Mutating an antibody Fv against a Bacteroidota acyl-CoA thioesterase

The target is an acyl-CoA thioesterase from Bacteroidota: MDSITTQTRVIFPCDLNNHETLFGGKALMWMDEVAYITVLRYLNHNAVTIAVNKLNYANPVKAGDIIEISGIVTNVGSVKITVHVEIQREEMETGGKSKAIEADFVFAPIDENHKPVRVPAEKI

The starting heavy chain (HC) and light chain (LC), each numbered sequentially: VH: QVQLQQPGTELVNPGASLKMSCKTSGYNFTTNYMHWVKQTPGQGLEWIGAIQPALGRTSYSQKFKGKATLTTDTSSSTAYMQLSSLTSEDSAVYYCARGYQDLMDYWGQGTSVTVSS VL: QIVLTQSPSSLAVSVGEKVTLSCKSSQSLLESLVGEYGLAWYQQKSGRSPKLLLHWASDRVSGVPDRFTGSGSGTDFTLTISSVKAEDLAVYYCQQYLDESPTFGGGTKLEIK

Folding the sequences together gives this model.
């Protein structure tokens, strides 16, 4: 029913930039991986990221935080599928949760020659 | 099979508000945007806006900001549009349509709204 | 906003005739990441909701007769009905979906004389 993929991570000092918050490039890498898994599970077909839209860094993530990275399919079309990815930050001391980062990852299905194909009809 | 069911007709007084429903079945309600389209009798189609049910994210045509409010109830797979401060210019047929990307592959039968003068 | 202009506004033809309907966009509809044009065509018969006929300018939806063909590129698009049938009496709309604010053309009314 739901096309939700989640990952849980703890943030270590090695994940931080020089301002002691999670490095944005690493966050995007993890988000793209979750989005990709979400699309693969939805399609059972290979796909490639063609755009990242609506990226928002709402709250910083720091060492010791637990994050949940979640992806859900939010827009399905014949040549593009969009996965909304959020990182939820959980503070260990309080258990308080807040949205840290979100973006829309757009995928195009591809064939074995890496050429675009239509979204398979059986996924409707 | 994908189905979008709308009430057939609504008669309303000027100045009132109207909330109309679009009940869906046959697909995963949260994987697609729901679009709303106005058609004035004998006129063309006007896009009102769209809502993503999982996110609650809305987008509105500039003309309909402040006039239309889109909501959903994911537990009942139902989309809603509320029209406020109704005038005779709001008399039209209003469609809900399932987004397939940003085109519309399945449409409801439309709700015919008449604002009495 | 992207403006779509359809022509003619109406026409009447006999069964069996070829019909070509025009849709012109105020800007290119090329979706460069996938190399396709974000244009759809809808058919609306009297008293009914619109029905999607074609998307990506030329791709027929399953179940749409092959007498309906779409073509065009950039800003200029056409819908062709190769041999009109009585059941094709309808208003035809084009719609762009290149960005998140879709717009419709004004429609072309096809009548059968």
């Amino acid at each position: 029913m739901d096309s939700i993929t989640t990952q849980t991570r703890v943030i270590f000092p090695c994940d931080l930039n020089n301002h002691e918050t999670l490095f944005g490039g690493k966050a995007l890498m993890w988000m793209d991986e979750v989005a990709y898994i979400t699309v693969l599970r939805y399609l059972n077909h290979n796909a490639v990221t063609i755009a990242v839209n609506k990226l928002n860094y709402a709250n910083p993530v720091k060492a010791g935080d637990i994050i949940e990275i979640s992806g859900i399919v939010t827009n399905v079309g014949s040549v593009k599928i969009t996965v909304h990815v959020e990182i939820q930050r959980e503070e260990m001391e309080t258990g308080g949760k807040s949205k840290a980062i979100e973006a829309d990852f757009v995928f195009a299905p591809i064939d074995e020659n890496h050429k675009p194909v239509r979204v398979p009809a059986e996924k409707i | 099979q994908v189905q979008l069911q709308q009430p057939g007709t609504e008669l309303v007084n000027p100045g009132a508000s109207l909330k109309m429903s679009c009940k869906t079945s046959g697909y995963n309600f949260t994987t697609n945007y729901m679009h709303w389209v106005k058609q004035t009798p004998g006129q063309g189609l006007e896009w009102i806006g769209a809502i993503q049910p999982a996110l609650g994210r809305t987008s509105y045509s500039q003309k309909f900001k402040g006039k239309a409010t889109l909501t959903t109830d994911t537990s009942s797979s139902t989309a809603y549009m509320q029209l406020s401060s109704l005038t005779s210019e709001d008399s039209a047929v209003y469609y809900c349509a399932r987004g397939y990307q940003d085109l519309m592959d399945y449409w409801g039968q439309g709700t015919s709204v008449t604002v009495s003068s | 906003q992207i403006v779509l202009t359809q022509s003619p506004s109406s026409l009447a033809v006999s069964v069996g005739e070829k019909v070509t309907l025009s849709c012109k966009s105020s800007q290119s509809l090329l979706e460069s990441l996938v190399g396709e044009y974000g244009l759809a065509w809808y058919q609306q018969k009297s008293g009914r909701s619109p029905k999607l006929l074609l998307h990506w300018a030329s791709d027929r939806v399953s179940g749409v007769p092959d007498r309906f063909t779409g073509s065009g590129s950039g800003t200029d698009f056409t819908l062709t009905i190769s041999s009109v049938k009585a059941e094709d009496l309808a208003v035809y709309y084009c719609q762009q979906y290149l960005d998140e604010s879709p717009t419709f053309g004004g429609g072309t009314k096809l009548e059968i004389k």

Every structure and binding effect here is predicted by computer, not measured.

Step 1. What do HC L55F and HC Y100M do to affinity for the target? Prediction: they lower it. HC F55 rests on target T74 and H84 just as leucine does. HC M100 keeps the tyrosine's contacts with target G77 and I124 but gives up V76 and S78. That narrower coverage may be the cost, though either mutation could be responsible. The starting design stays.

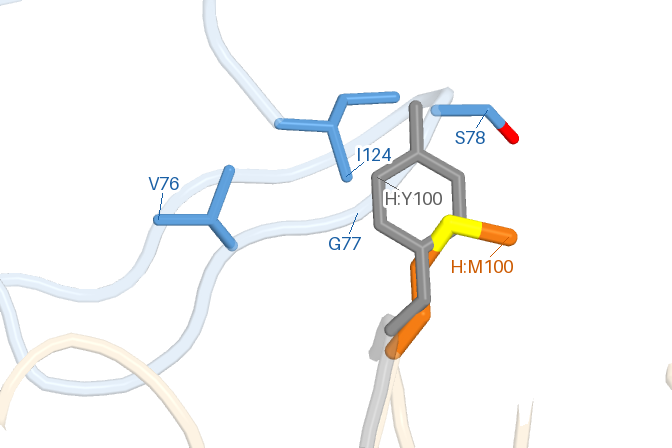
HC Y100M is shown beside target V76, G77, S78 and I124, with the old side chain gray, the new one orange and target residues blue. Here and below, any dashes link polar atoms that lie close in one sampled model; the text counts only contacts that most of the models share.

Step 2. How is the thermodynamic favourability of binding affected by HC Q52N? Prediction: it falls sharply. Glutamine both hydrogen-bonds to the backbone of target T74 and packs against that residue, while the shorter asparagine keeps only the bond. The binder shifts, and HC T31 lets go of target V73 and N75. Glutamine's reach appears to matter, and we keep it.

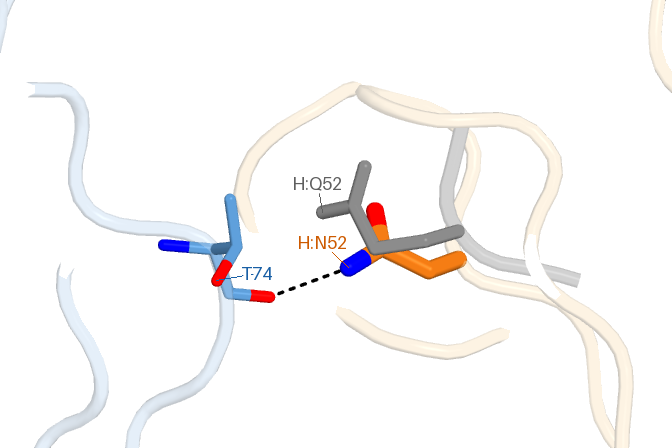
HC Q52N is shown beside target T74.

Step 3. If we introduce HC N32G and HC R57K, should the binder improve? Prediction: no, expect a steep decline. Beforehand, HC N32 grazes target T74 and V76, while HC R57 hydrogen-bonds to target H84 and forms a salt bridge with target D104. Lysine keeps the charge but lacks arginine's broad hydrogen-bonding head, and glycine can loosen a loop. The mutant cannot be placed reliably on the target, so the cause remains open. We drop both.

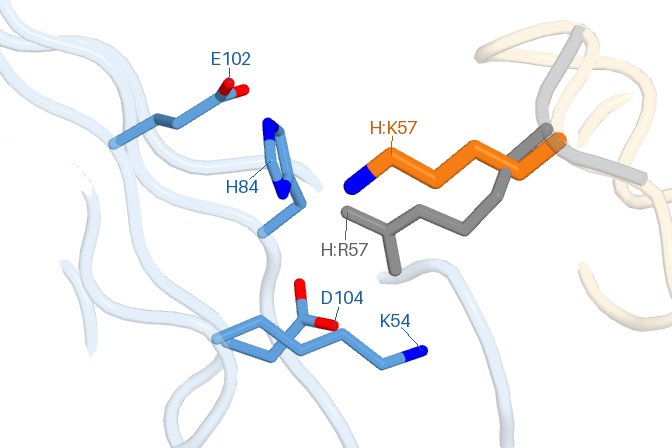
HC R57K is shown with target K54, H84, E102 and D104.

Step 4. Judge the HC M104I variant: does binding drop? Prediction: no, it climbs. Neither side chain steadily touches the target, so the effect is probably indirect, perhaps through branched isoleucine reshaping the loop. HC R98 now meets target I124, HC Y100 hydrogen-bonds to the backbone of target V119, and LC W56 leans on target R118. This becomes the best design so far.

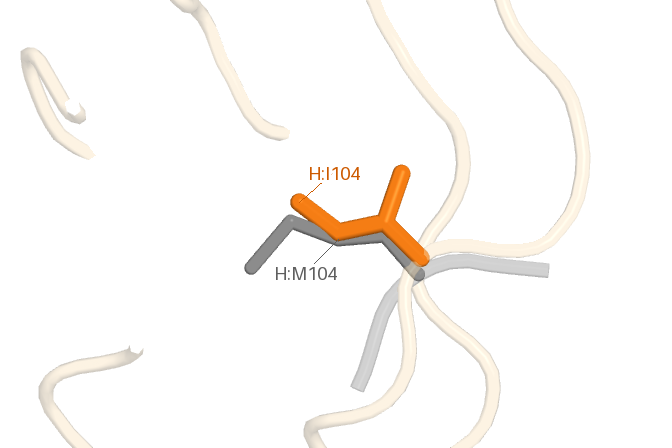
HC M104I is shown, with no target residue close enough to draw.

Step 5. What does HC N32R do to affinity? Prediction: it lowers it. Asparagine only brushes target T74, V76 and I124, whereas arginine lies against I124. However, HC R98 loses that same partner, and HC Y100 loses target V76 and V119. In these surroundings, the long side chain may compete with its neighbours for room. The best design so far stands.

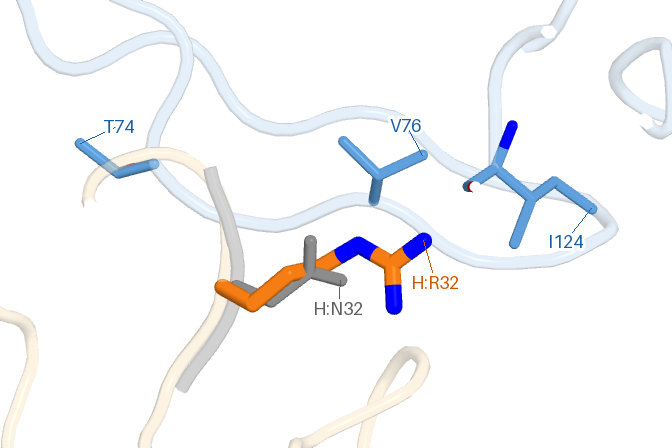
HC N32R is shown with target T74, V76 and I124.

Step 6. How do HC Y100G and HC D105P affect the favourability of binding? Prediction: it goes up. Glycine surrenders the tyrosine's broad packing, including target V76 through S78. Proline puts a nonpolar ring against target I124, replacing an aspartate with no lasting contact, and HC N32 settles onto target N75 and V76. The new fit seems to outweigh the lost tyrosine, although neither mutation can be credited alone. Both carry forward.

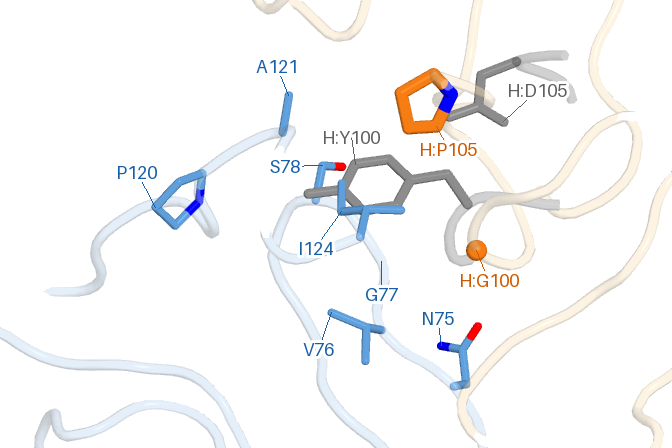
HC Y100G and HC D105P are shown with target N75 through S78, P120, A121 and I124.

Step 7. If we introduce HC N32R with LC H55V, should the binder improve? Prediction: yes, improvement is expected. Arginine trades asparagine's hydrogen bonds to the backbone of target V76 and I124 for bonds to target Y42 and the K123 backbone, and lies along V76 and I124. LC V55 only skims target A121, where histidine packs. Removing HC Y100 may have made room that arginine lacks in step 5, but LC H55V could also explain the gain. Both join the best design so far.

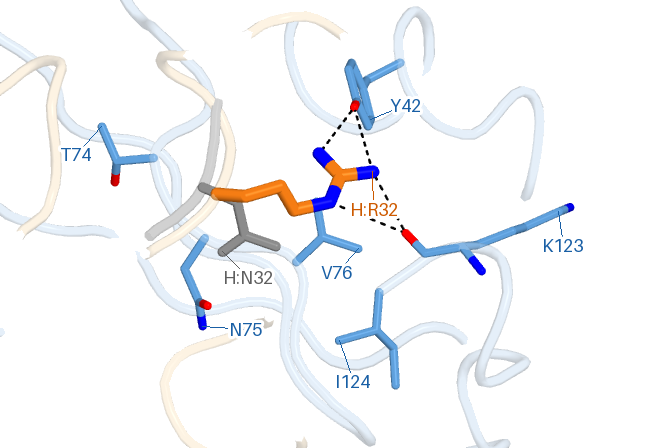
HC N32R is shown with target Y42, T74, N75, V76, K123 and I124.

Step 8. Judge HC Q52N with HC P105D: does binding drop? Prediction: yes, steeply. Asparagine again keeps the hydrogen bond to target T74 but loses the packing. Charged aspartate hardly reaches target I124, which proline covers, and HC L103 loses I124 too. Step 2 makes HC Q52N a likely contributor, while the aspartate's share is unknown. Neither is kept.

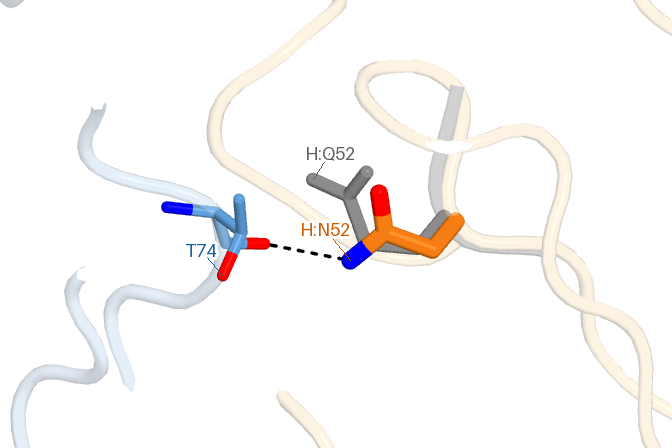
HC Q52N is shown next to target T74.

Step 9. What do HC G100S and LC Y97R do to affinity? Prediction: they lower it greatly. Serine, like glycine, makes only glancing contact. LC R97 replaces ring packing on target S78 with a hydrogen bond, and LC V34 loses target V117 and R118. Added positive charge may suit this basic region poorly, or the HC loop may need glycine. We discard both.

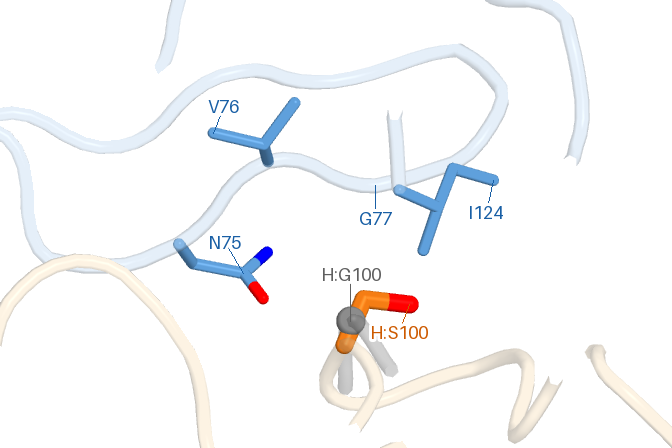
HC G100S is shown with target N75, V76, G77 and I124.

Step 10. How is the favourability of binding affected by HC R98P and HC G99S? Prediction: it goes far down. Proline cannot supply arginine's hydrogen bond to the backbone of target I124, and HC R32 loses its bond to target Y42. Serine merely grazes target N75, as glycine does V76 and I124. Both mutations restrict the backbone and may distort the loop. Neither carries forward.

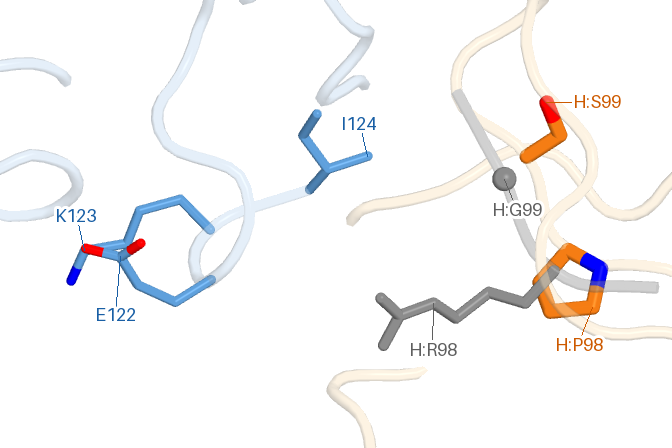
HC R98P and HC G99S are shown with target E122, K123 and I124.

Step 11. If we introduce LC Y97G, should the binder improve? Prediction: no, expect no meaningful change. The ring's contact with target S78 disappears, so it seems dispensable. The decline in step 9 therefore probably reflects the incoming arginine or serine more than the missing tyrosine. The best design so far retains LC Y97.

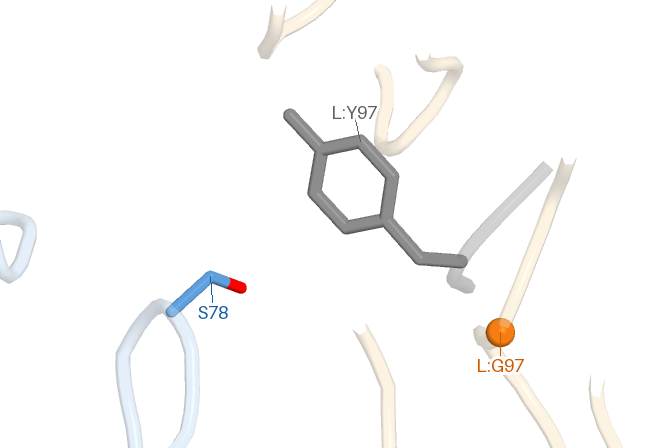
LC Y97G is shown beside target S78.

Step 12. Judge HC G99N with HC L103M: does binding drop? Prediction: yes, by a wide margin. Asparagine, like glycine, scarcely meets the target, and methionine loses leucine's hold on target I124. HC R32 and HC R98 also give up contacts with I124 while gaining salt bridges to target E122. Those charge pairs apparently cannot repay the losses, and we keep neither mutation.

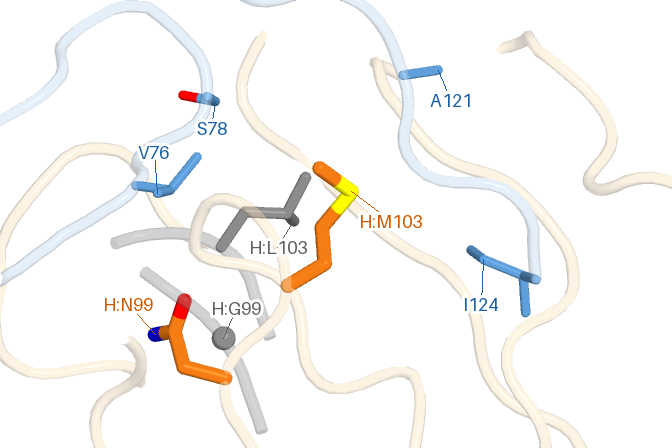
HC L103M and HC G99N are shown with target V76, S78, A121 and I124.

Step 13. What do HC G100A and LC E31I do to affinity? Prediction: they lower it sharply. LC I31 sits against target V79 as glutamate does. Alanine packs against target G77 more closely than glycine, but HC R32, L103 and P105 all lose their packing with target I124. Even a methyl group may disturb this fit, though its effect is not isolated. Both are set aside.

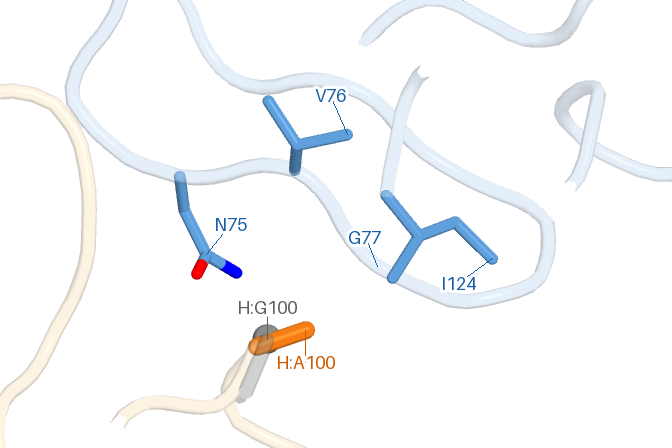
HC G100A is shown with target N75, V76, G77 and I124.

Step 14. How do HC R98D and LC W56I affect the favourability of binding? Prediction: it falls steeply. Short, negative aspartate loses arginine's bond to the backbone of target I124. Isoleucine still reaches target R118, but no longer covers S78 and V79 as the broad tryptophan does. Either loss could matter, and neither mutation stays.

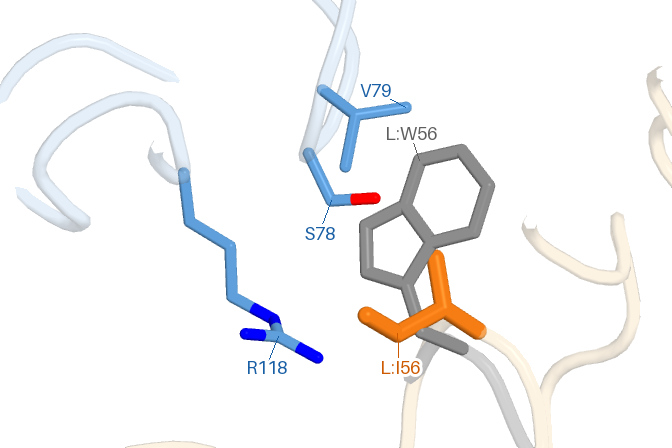
LC W56I is shown with target S78, V79 and R118, the old binder overlaid on the new pose.

The best design overall comes from step 7 and carries HC N32R, Y100G, M104I and D105P with LC H55V. Its modelled interface is confident, and its predicted binding is far better than the starting design's.

Final sequence: VH: QVQLQQPGTELVNPGASLKMSCKTSGYNFTTRYMHWVKQTPGQGLEWIGAIQPALGRTSYSQKFKGKATLTTDTSSSTAYMQLSSLTSEDSAVYYCARGGQDLIPYWGQGTSVTVSS VL: QIVLTQSPSSLAVSVGEKVTLSCKSSQSLLESLVGEYGLAWYQQKSGRSPKLLLVWASDRVSGVPDRFTGSGSGTDFTLTISSVKAEDLAVYYCQQYLDESPTFGGGTKLEIK

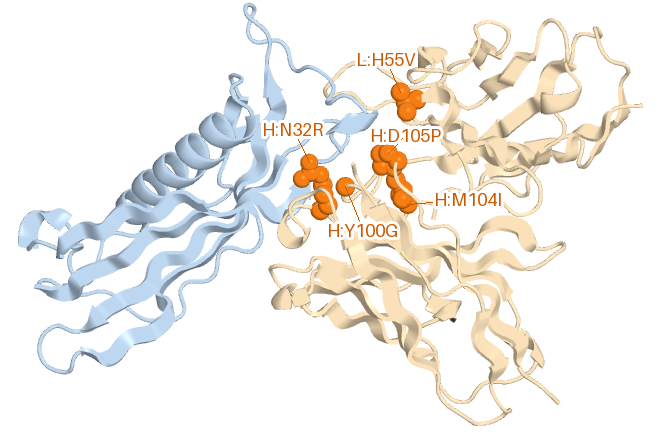
The final complex is shown with the target pale blue, the binder pale orange and side chains that differ from the start as orange spheres.

So what does this target want? The predictions favour surrounding its terminal I124 with nonpolar HC L103 and P105 and the long stem of HC R32, while HC R98 hydrogen-bonds to its backbone. They favour isoleucine at HC 104, away from the contact surface, and reward HC R32 only in the company of HC G100 and LC V55. Along the target's strands, the favoured design uses HC Q52's reach at target T74 and HC R57's charge at target D104. It covers target V79 with nonpolar LC L33, V34 and W56, and pairs acidic LC E36 and D59 with target R118.

The predictions disfavour shortening HC Q52. With less certainty, since these mutations come in pairs, they also disfavour enlarging HC G99 or G100, replacing HC R98, and trading the fit around target I124 for new salt bridges.